# Shaping a minibinder for shikimate kinase

Shikimate kinase is an enzyme of the pathway that bacteria and plants use to make aromatic amino acids. The site here lies near its C-terminus, where an exposed strand runs beside a helix.

Target sequence: MSKILLGFMGAGKTTVGRLLDPNFHDMDELIVNQIGMSINDFFAQEGEEAFRKIETATLESLLANQAKIISPGGGIVVNPHNRDLLEKNPYNIYLRVDFDTLYKRIENDLAMQRPLYLNNTREEFKKIFEARLPIYEKIATHIIDVAGKTPEEIAEIIRCL

Starting minibinder: MKEFLEPKFALSKQGDEIILNFIYAYKKDDGKKYYDVLSAPVKNKEEAEKKKEEFLKEYEKLK

Modelled complex:
């Protein structure tokens, strides 16, 4: 059964995923390899709708092949079809973090600065976060509050599921 | 209301250290499981058993 790591960008999904599986690749990495360009460039060139179709196809493939760890990008919940796919999975593990902690992590790490951060003010980004939060909580089956925990501790919780 | 689930102890390795992890969870009225962990380095089996007792005592305060 696949363990799906849910959370907004900056919640630590990639770090935790790599601790769980040394050969781990998150979904955004898999998509970048497939499309041959950055996600930012793909959005500019082909549009968001084209990216969401690839994202859905990637998620479907990982579920069908029973990948052990799946780490979707933070925007996976935007498309209702993806939400339906996730809701069928019994291990939806939400790495939960408050907005202020999350935003500070993104500000301090250029690698985390994705289009959502770059194209929005802090208040616009907060509104997007608040809109997605209840969707993550609805889909989640297992919740881990990440504040005060090391990535190693979070990984150990997940190994014991 | 919180319904506490059966907790688990697990040893892990972090560099040269052995870590005792105490993993516990509870289920809320929303039907979801909430997980947390207490961790400490331990040098040997005797120290691990003492730490288990400390974690269980702390856990009883949380329930």
């Amino acid at each position: 059964m696949s363990k799906i790591l849910l959370g907004f960008m900056g919640a630590g999904k990639t770090t935790v995923g790599r601790l769980l599986d040394p050969n781990f690749h998150d979904m955004d990495e898999l998509i970048v390899n497939q499309i041959g360009m950055s996600i930012n460039d793909f959005f500019a060139q082909e549009g968001e709708e084209a990216f969401r179709k690839i994202e859905t196809a990637t998620l479907e493939s990982l579920l069908a092949n029973q990948a052990k760890i799946i780490s979707p990008g933070g925007g996976i919940v935007v498309n209702p079809h993806n939400r339906d796919l996730l809701e069928k999975n019994p291990y939806n593990i939400y790495l939960r973090v408050d907005f202020d902690t999350l935003y500070k992590r993104i500000e301090n790490d250029l690698a985390m600065q994705r289009p959502l951060y770059l194209n929005n003010t802090r208040e616009e980004f907060k509104k997007i976060f608040e809109a997605r939060l209840p969707i993550y909580e609805k889909i989640a089956t297992h919740i881990i509050d990440v504040a005060g925990k090391t990535p190693e501790e979070i990984a150990e919780i997940i190994r014991c599921l | 209301m919180k319904e506490f689930l059966e907790p688990k102890f697990a040893l892990s390795k972090q560099g040269d250290e052995i870590i005792l992890n105490f993993i516990y969870a509870y289920k809320k009225d929303d039907g979801k499981k909430y997980y947390d962990v207490l961790s400490a380095p331990v040098k040997n089996k005797e120290e691990a058993e003492k730490k288990k007792e400390e974690f269980l005592k702390e856990y009883e305060k949380l329930k």

The binder has 63 residues, so any higher number belongs to the target. Its third strand pairs with the target's backbone at T141 and I143, while its first and second strands face the helix carrying E156 and C160.

Every structure and outcome below is a model's prediction, and none has been tested experimentally. Each candidate is built from, and compared with, the reference: the best design so far.

## L to V at position 11, S to A at 12, K to E at 33, V to R at 37

Problem: The binder's L11 and S12 graze the target's E156. K33 pairs with T141 and I143 and touches H142; V37 rests against K149, E153 and I157. Are these swaps harmful or helpful to the complex?

Solution: Very harmful, the model predicts, and it cannot place the binder reliably. Arginine may crowd the space valine filled, but no swap is isolated.

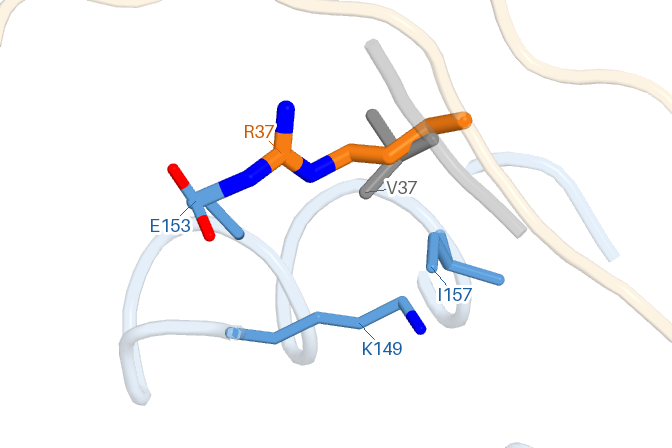
V to R at position 37 near K149, E153 and I157, with the old side chain gray, the new one orange and target residues blue. The close-ups each come from a single predicted structure, whose polar contacts are dashed; only those that persist from model to model count as bonds in the text.

## K to E at position 8, Q to M at 14, K to R at 32, Y to H at 34

Problem: K8 hydrogen-bonds to C160's backbone, and K32 to those of E137, K138 and A140. Q14 touches E152; K32 and Y34 touch I143. Do these swaps cost us binding?

Solution: Yes, predicted binding falls sharply, with no dependable pose. Changing both lysines may disturb their bonds to the target's backbone.

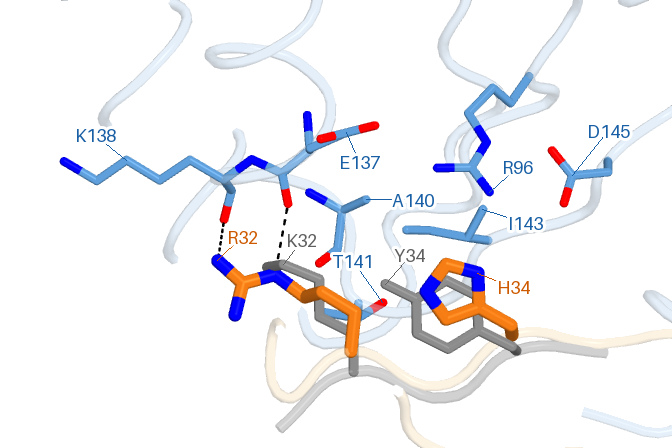
K to R at position 32 and Y to H at 34, near E137, K138 and I143.

## Y to L at position 34, D to L at 36

Problem: Y34 leans on I143, and D36 forms a salt bridge with K149. Is binding preserved with leucines here?

Solution: No, predicted binding is greatly reduced, and the docking becomes uncertain. Leucine offers neither a ring for I143 nor a charge for K149; either loss could matter.

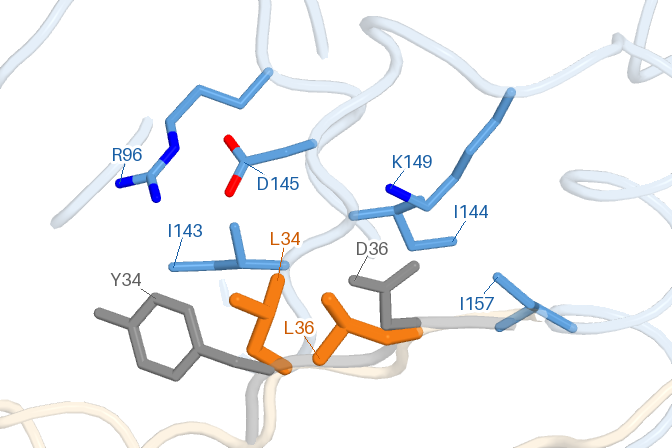
Leucine swaps at positions 34 and 36, overlaid on the earlier pose near I143 and K149.

## K to W at position 32, K to N at 33

Problem: K32 bonds to the backbone of E137, K138 and A140, while K33 pairs with T141 and I143. Is replacing both harmful or helpful?

Solution: Very harmful in the model. W32 lies against E137, K138 and I143 without hydrogen-bonding, and N33 pairs only with I143. Farther along, V37 loses K149 and S39 loses its bond to E153, suggesting that the whole strand loosens.

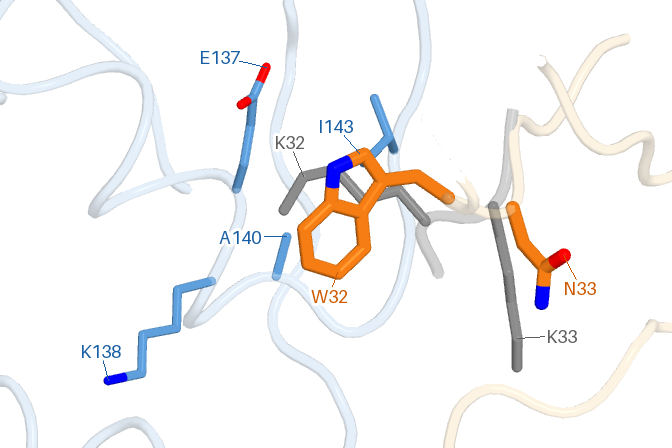
K to W at position 32 and K to N at 33 near E137, K138 and I143, with the old binder overlaid on the new pose.

## Q to H at position 14, I to A at 23, K to R at 33, V to H at 37

Problem: Q14 touches E152, and K33 pairs with the target strand. I23 and V37 both meet I157, with I23 also covering E156 and C160. Do these swaps cost us anything?

Solution: Yes, much predicted binding is lost, and no convincing pose emerges. Shrinking I23 and making position 37 polar plausibly strips the hydrophobic cover from I157.

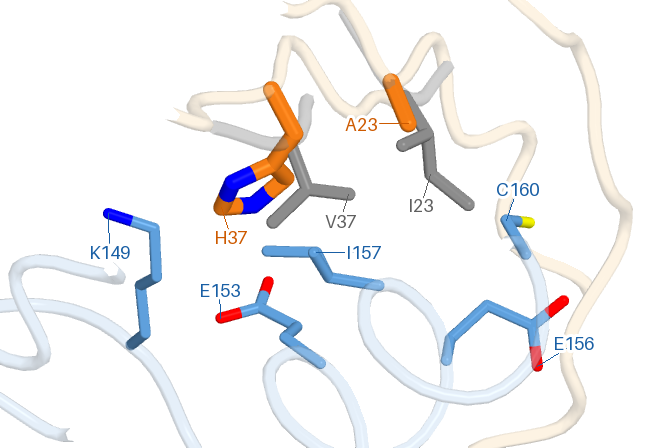
V to H at position 37 and I to A at 23, around I157 and C160.

## V to I at position 37

Problem: V37 sits against K149, E153 and I157. Is binding preserved with a slightly longer side chain?

Solution: Preserved and improved, the model predicts, making this the reference. I37 keeps those neighbours and reaches E156, although D36 nestles less against K149. The extra carbon probably fills space while retaining the branched shape that suits a strand.

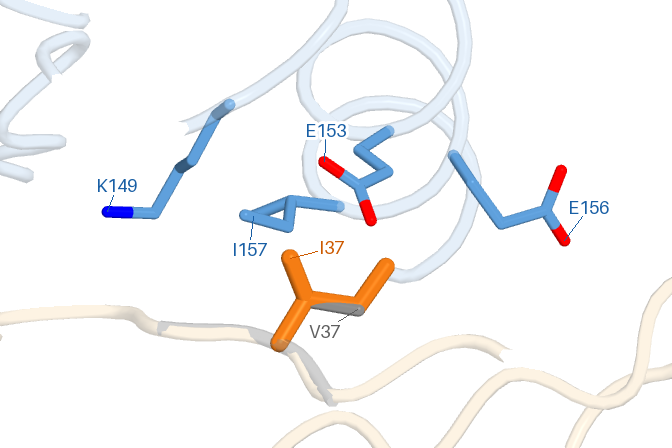
V to I at position 37, beside K149, E153, E156 and I157.

## M to G at position 1, Y to S at 35, K to E at 45, K to R at 50

Problem: Y35 pairs with I143 and lays its ring against H142, I157 and L161. Loop residue M1 and helix residues K45 and K50 make no lasting target contact. Are these swaps harmful or helpful?

Solution: Helpful by prediction, and all four enter the reference. S35 keeps only the backbone pairing, and I23 leaves E156, so the contacts don't explain the gain. Tyrosine may fit awkwardly, or the distant swaps may contribute.

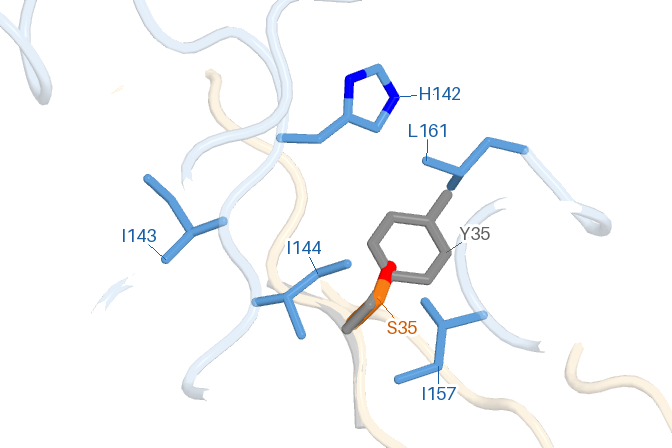
Y to S at position 35, near H142, I157 and L161.

## K to L at position 8, S to Y at 12, K to N at 33, D to Q at 36

Problem: K8 bonds to C160, S12 skims E156, K33 pairs with the target strand and D36 bridges to K149. Do these swaps cost us binding?

Solution: Yes, the predicted loss is large. L8 merely touches C160, Y12 brushes E152, N33 adds a bond to H142, and Q36 hydrogen-bonds to K149. I23 trades I157 for E156, while Q14 and N21 lose contact, so the binder probably sits less well on the helix.

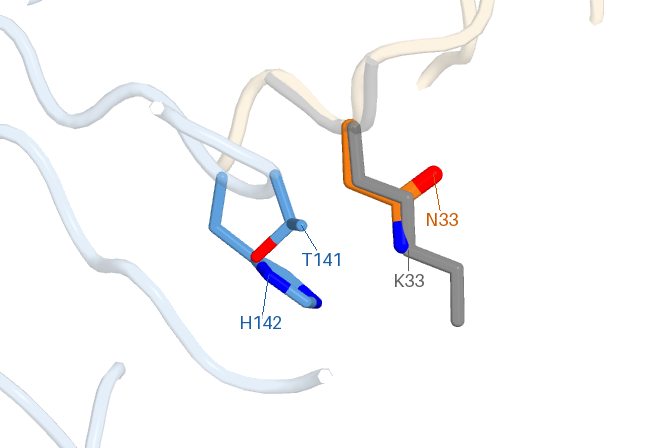
K to N at position 33, beside T141 and H142.

## K to Q at position 8

Problem: K8, on the first strand, hydrogen-bonds to C160's backbone. Is binding preserved with glutamine?

Solution: Yes, essentially preserved in the model; the reference keeps K8. Q8 makes the same bond, suggesting that positive charge is dispensable here.

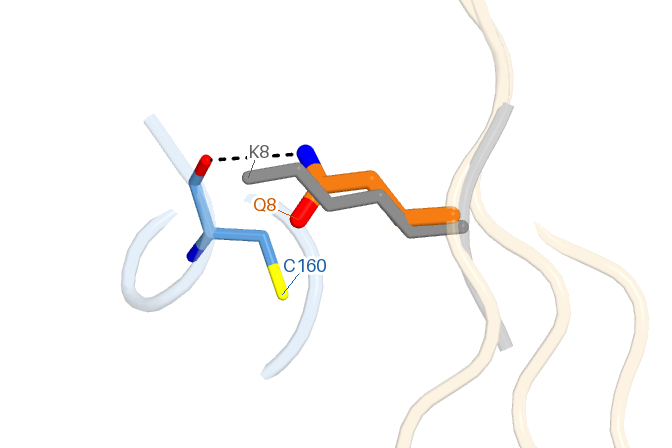
K to Q at position 8, beside C160.

## D to N at position 36

Problem: D36 forms a salt bridge with K149. Is its uncharged counterpart harmful or helpful?

Solution: Neither; the prediction is roughly neutral, and D36 stays. N36 hydrogen-bonds to K149, so a polar partner seems sufficient.

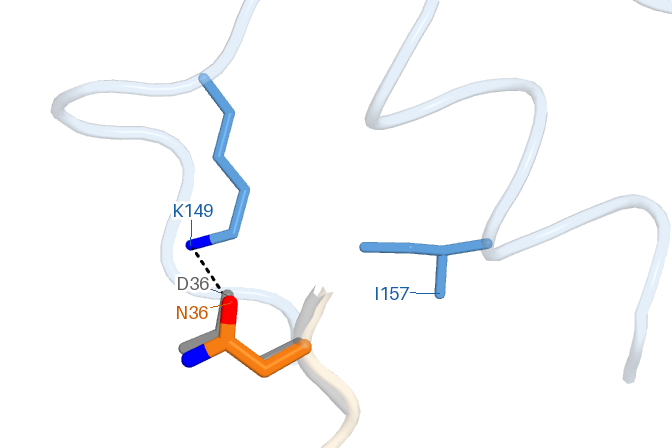
D to N at position 36, near K149 and I157.

## K to E at position 8, K to E at 32, Y to F at 34, S to T at 35

Problem: Both lysines bond to the target's backbone, Y34 touches I143, and S35 pairs with it. Do these swaps cost us anything?

Solution: Yes, predicted binding drops steeply, and the binder's placement is unresolved. Glutamate cannot donate hydrogen bonds to backbone carbonyls, a likely culprit among the four swaps.

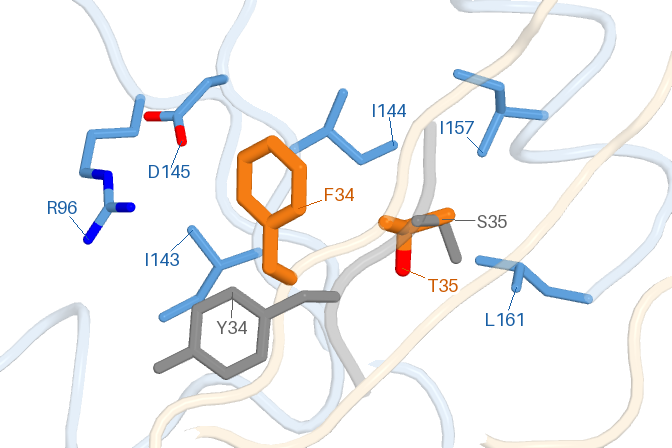
S to T at position 35 and Y to F at 34, near I143 and I144.

## I to F at position 23

Problem: I23, on the second strand, contacts I157 and C160. Is binding preserved with an aromatic ring?

Solution: No, predicted binding is reduced. F23 additionally reaches L161, but I37 loses K149 and S39 loses its bond to E153. The ring may wedge the neighbouring strand away.

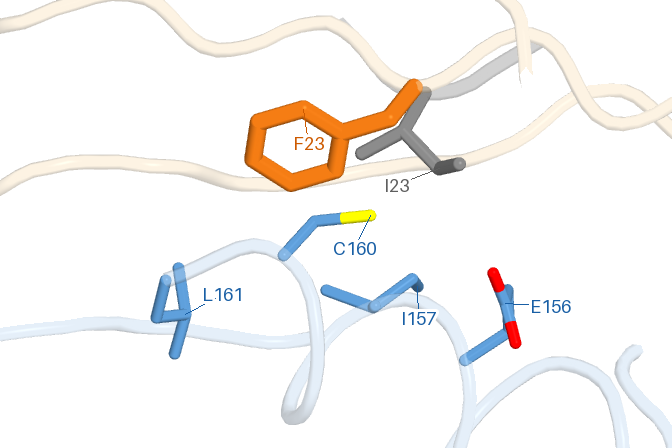
I to F at position 23, near I157, C160 and L161.

## K to L at position 32

Problem: K32 bonds to the backbone of E137, K138 and A140, where a target helix ends. Is leucine harmful or helpful?

Solution: Harmful, the model predicts. L32 touches E137 and I143 but makes no hydrogen bonds, and K33 unpairs from T141. Lysine's amine probably caps the helix's exposed carbonyls, steadying this end of the strand.

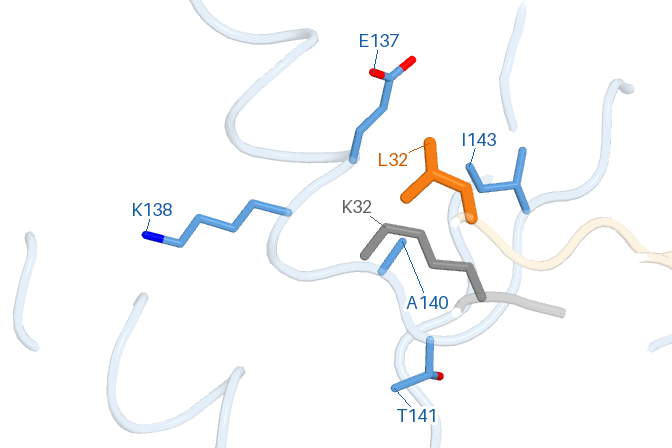
K to L at position 32, near E137, K138 and A140.

## A to T at position 10, S to L at 35

Problem: A10, on the first strand, just reaches E156, and S35 offers only backbone pairing with I143. Do larger side chains cost us binding?

Solution: No, the candidate gains predicted binding and becomes the reference. T10 hydrogen-bonds to E156, and I23 regains that residue. L35 keeps the pairing and settles among H142, I144, I157 and L161. Filling this largely hydrophobic groove probably helps, though both swaps arrive together.

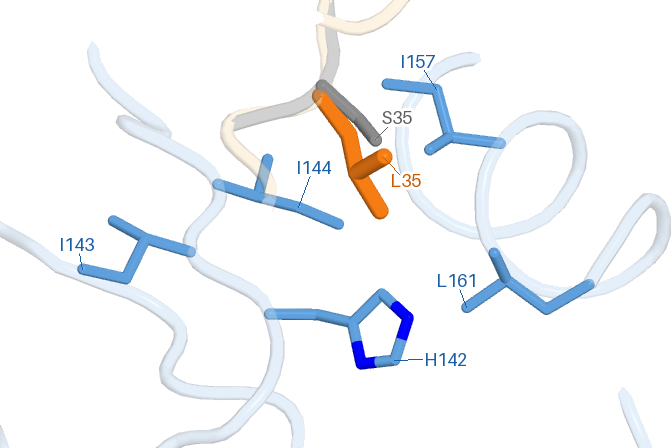
S to L at position 35, among H142, I144, I157 and L161.

## K to R at position 33

Problem: K33 pairs with T141 and I143 and lies against H142. Is binding preserved with arginine?

Solution: Yes, predicted binding holds, and K33 stays. R33 repeats those contacts, probably because the pairing uses backbone atoms and either long side chain can cover H142.

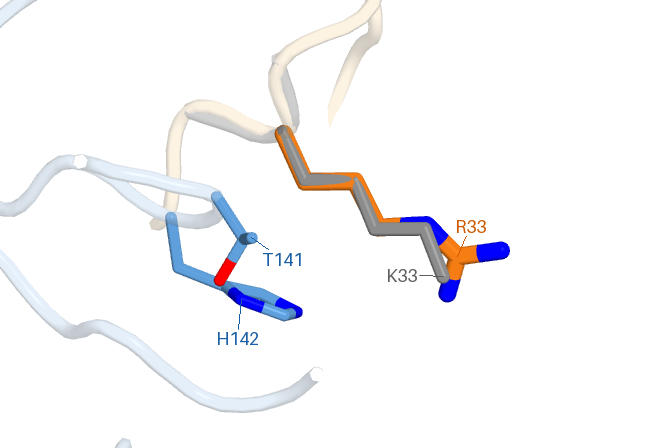
K to R at position 33, beside T141 and H142.

## Q to H at position 14, L to D at 35

Problem: Q14 touches E152, and L35 fills the groove between target strand and helix. Are these swaps harmful or helpful?

Solution: Harmful, by prediction. H14 still meets E152, but D35 retains only I157 and the pairing with I143. A charge among hydrophobic residues is the likelier cause.

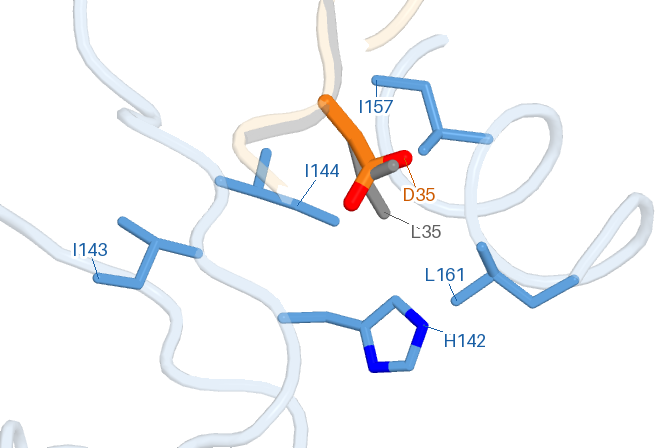
L to D at position 35, near I144, I157 and L161.

## T to K at position 10, N to Y at 21, K to N at 33, Y to V at 34

Problem: T10 and N21 contact E156, K33 pairs with the target strand, and Y34 rests on I143. Do these swaps cost us anything?

Solution: Yes, modelled binding is far weaker. K10 gains a salt bridge to E156, Y21 adds E153, and V34 keeps I143. But N33 only grazes I143, I37 loses E156, and the binder's K28 approaches the like-charged R96. Broken strand pairing probably outweighs the additions.

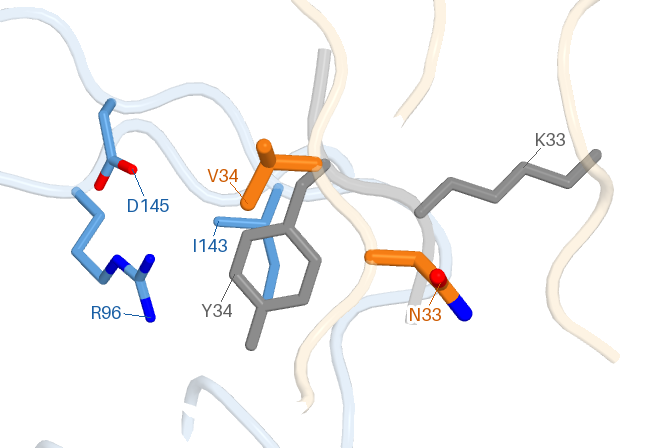
K to N at position 33 and Y to V at 34 near R96 and I143, with the old binder overlaid on the new pose.

## T to V at position 10

Problem: T10 hydrogen-bonds to E156. Is binding preserved without its hydroxyl?

Solution: Yes, the prediction is about level, and T10 stays. V10 touches C160 instead, while I37 loses E156. The hydrogen bond appears replaceable.

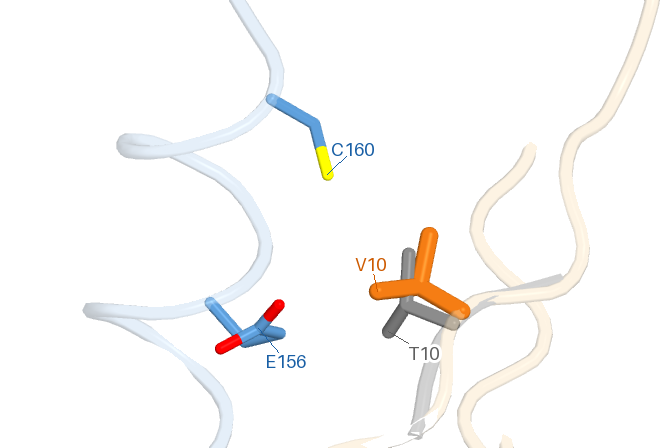
T to V at position 10, near E156 and C160.

## L to M at position 35

Problem: L35 contacts H142, I144, I157 and L161. Is methionine harmful or helpful?

Solution: Neither, in the model, so L35 stays. M35 meets the same residues, suggesting that either flexible hydrophobic side chain suits the groove.

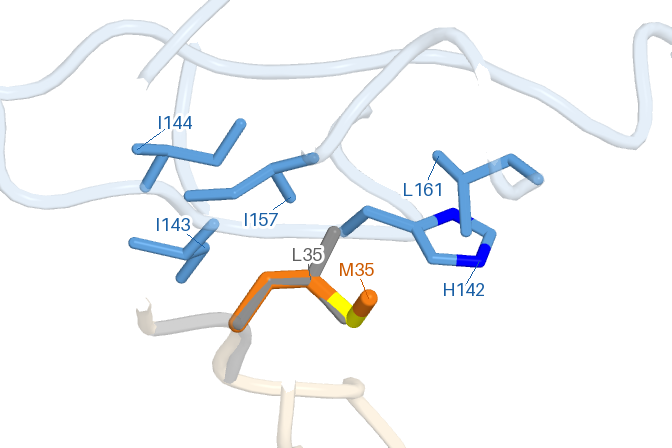
L to M at position 35, among H142, I144, I157 and L161.

## The final design

The best design carries G1, T10, L35, I37, E45 and R50. It is predicted to bind far better than the start, with a confidently modelled interface.

Final sequence: GKEFLEPKFTLSKQGDEIILNFIYAYKKDDGKKYLDILSAPVKNEEEAERKKEEFLKEYEKLK

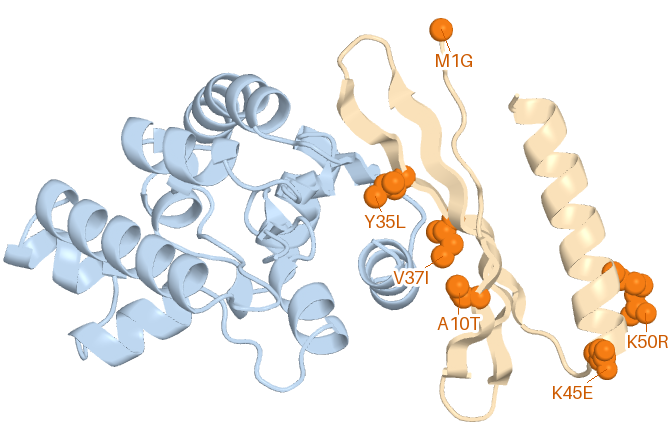
The final complex, with the target pale blue, the binder pale orange and changed side chains as orange spheres.

## What the target wants

The predictions favor a strand paired with the target's T141 and I143 through binder positions 33 and 35, with lysine at 32 capping the adjacent helix. Around I157, they favor medium-sized hydrophobic side chains: isoleucine at 23 and 37, and leucine or methionine at 35.

The rim is more forgiving, accepting K or Q at 8, T or V at 10, K or R at 33, and D or N at 36. Tyrosine at 34 is the cautious choice, though it is never swapped alone.

The predictions argue against a hydrophobic residue at 32, a phenylalanine at 23 and, less certainly, a negative charge at 35. Added contacts appear to be a poor trade when they disturb the paired strand.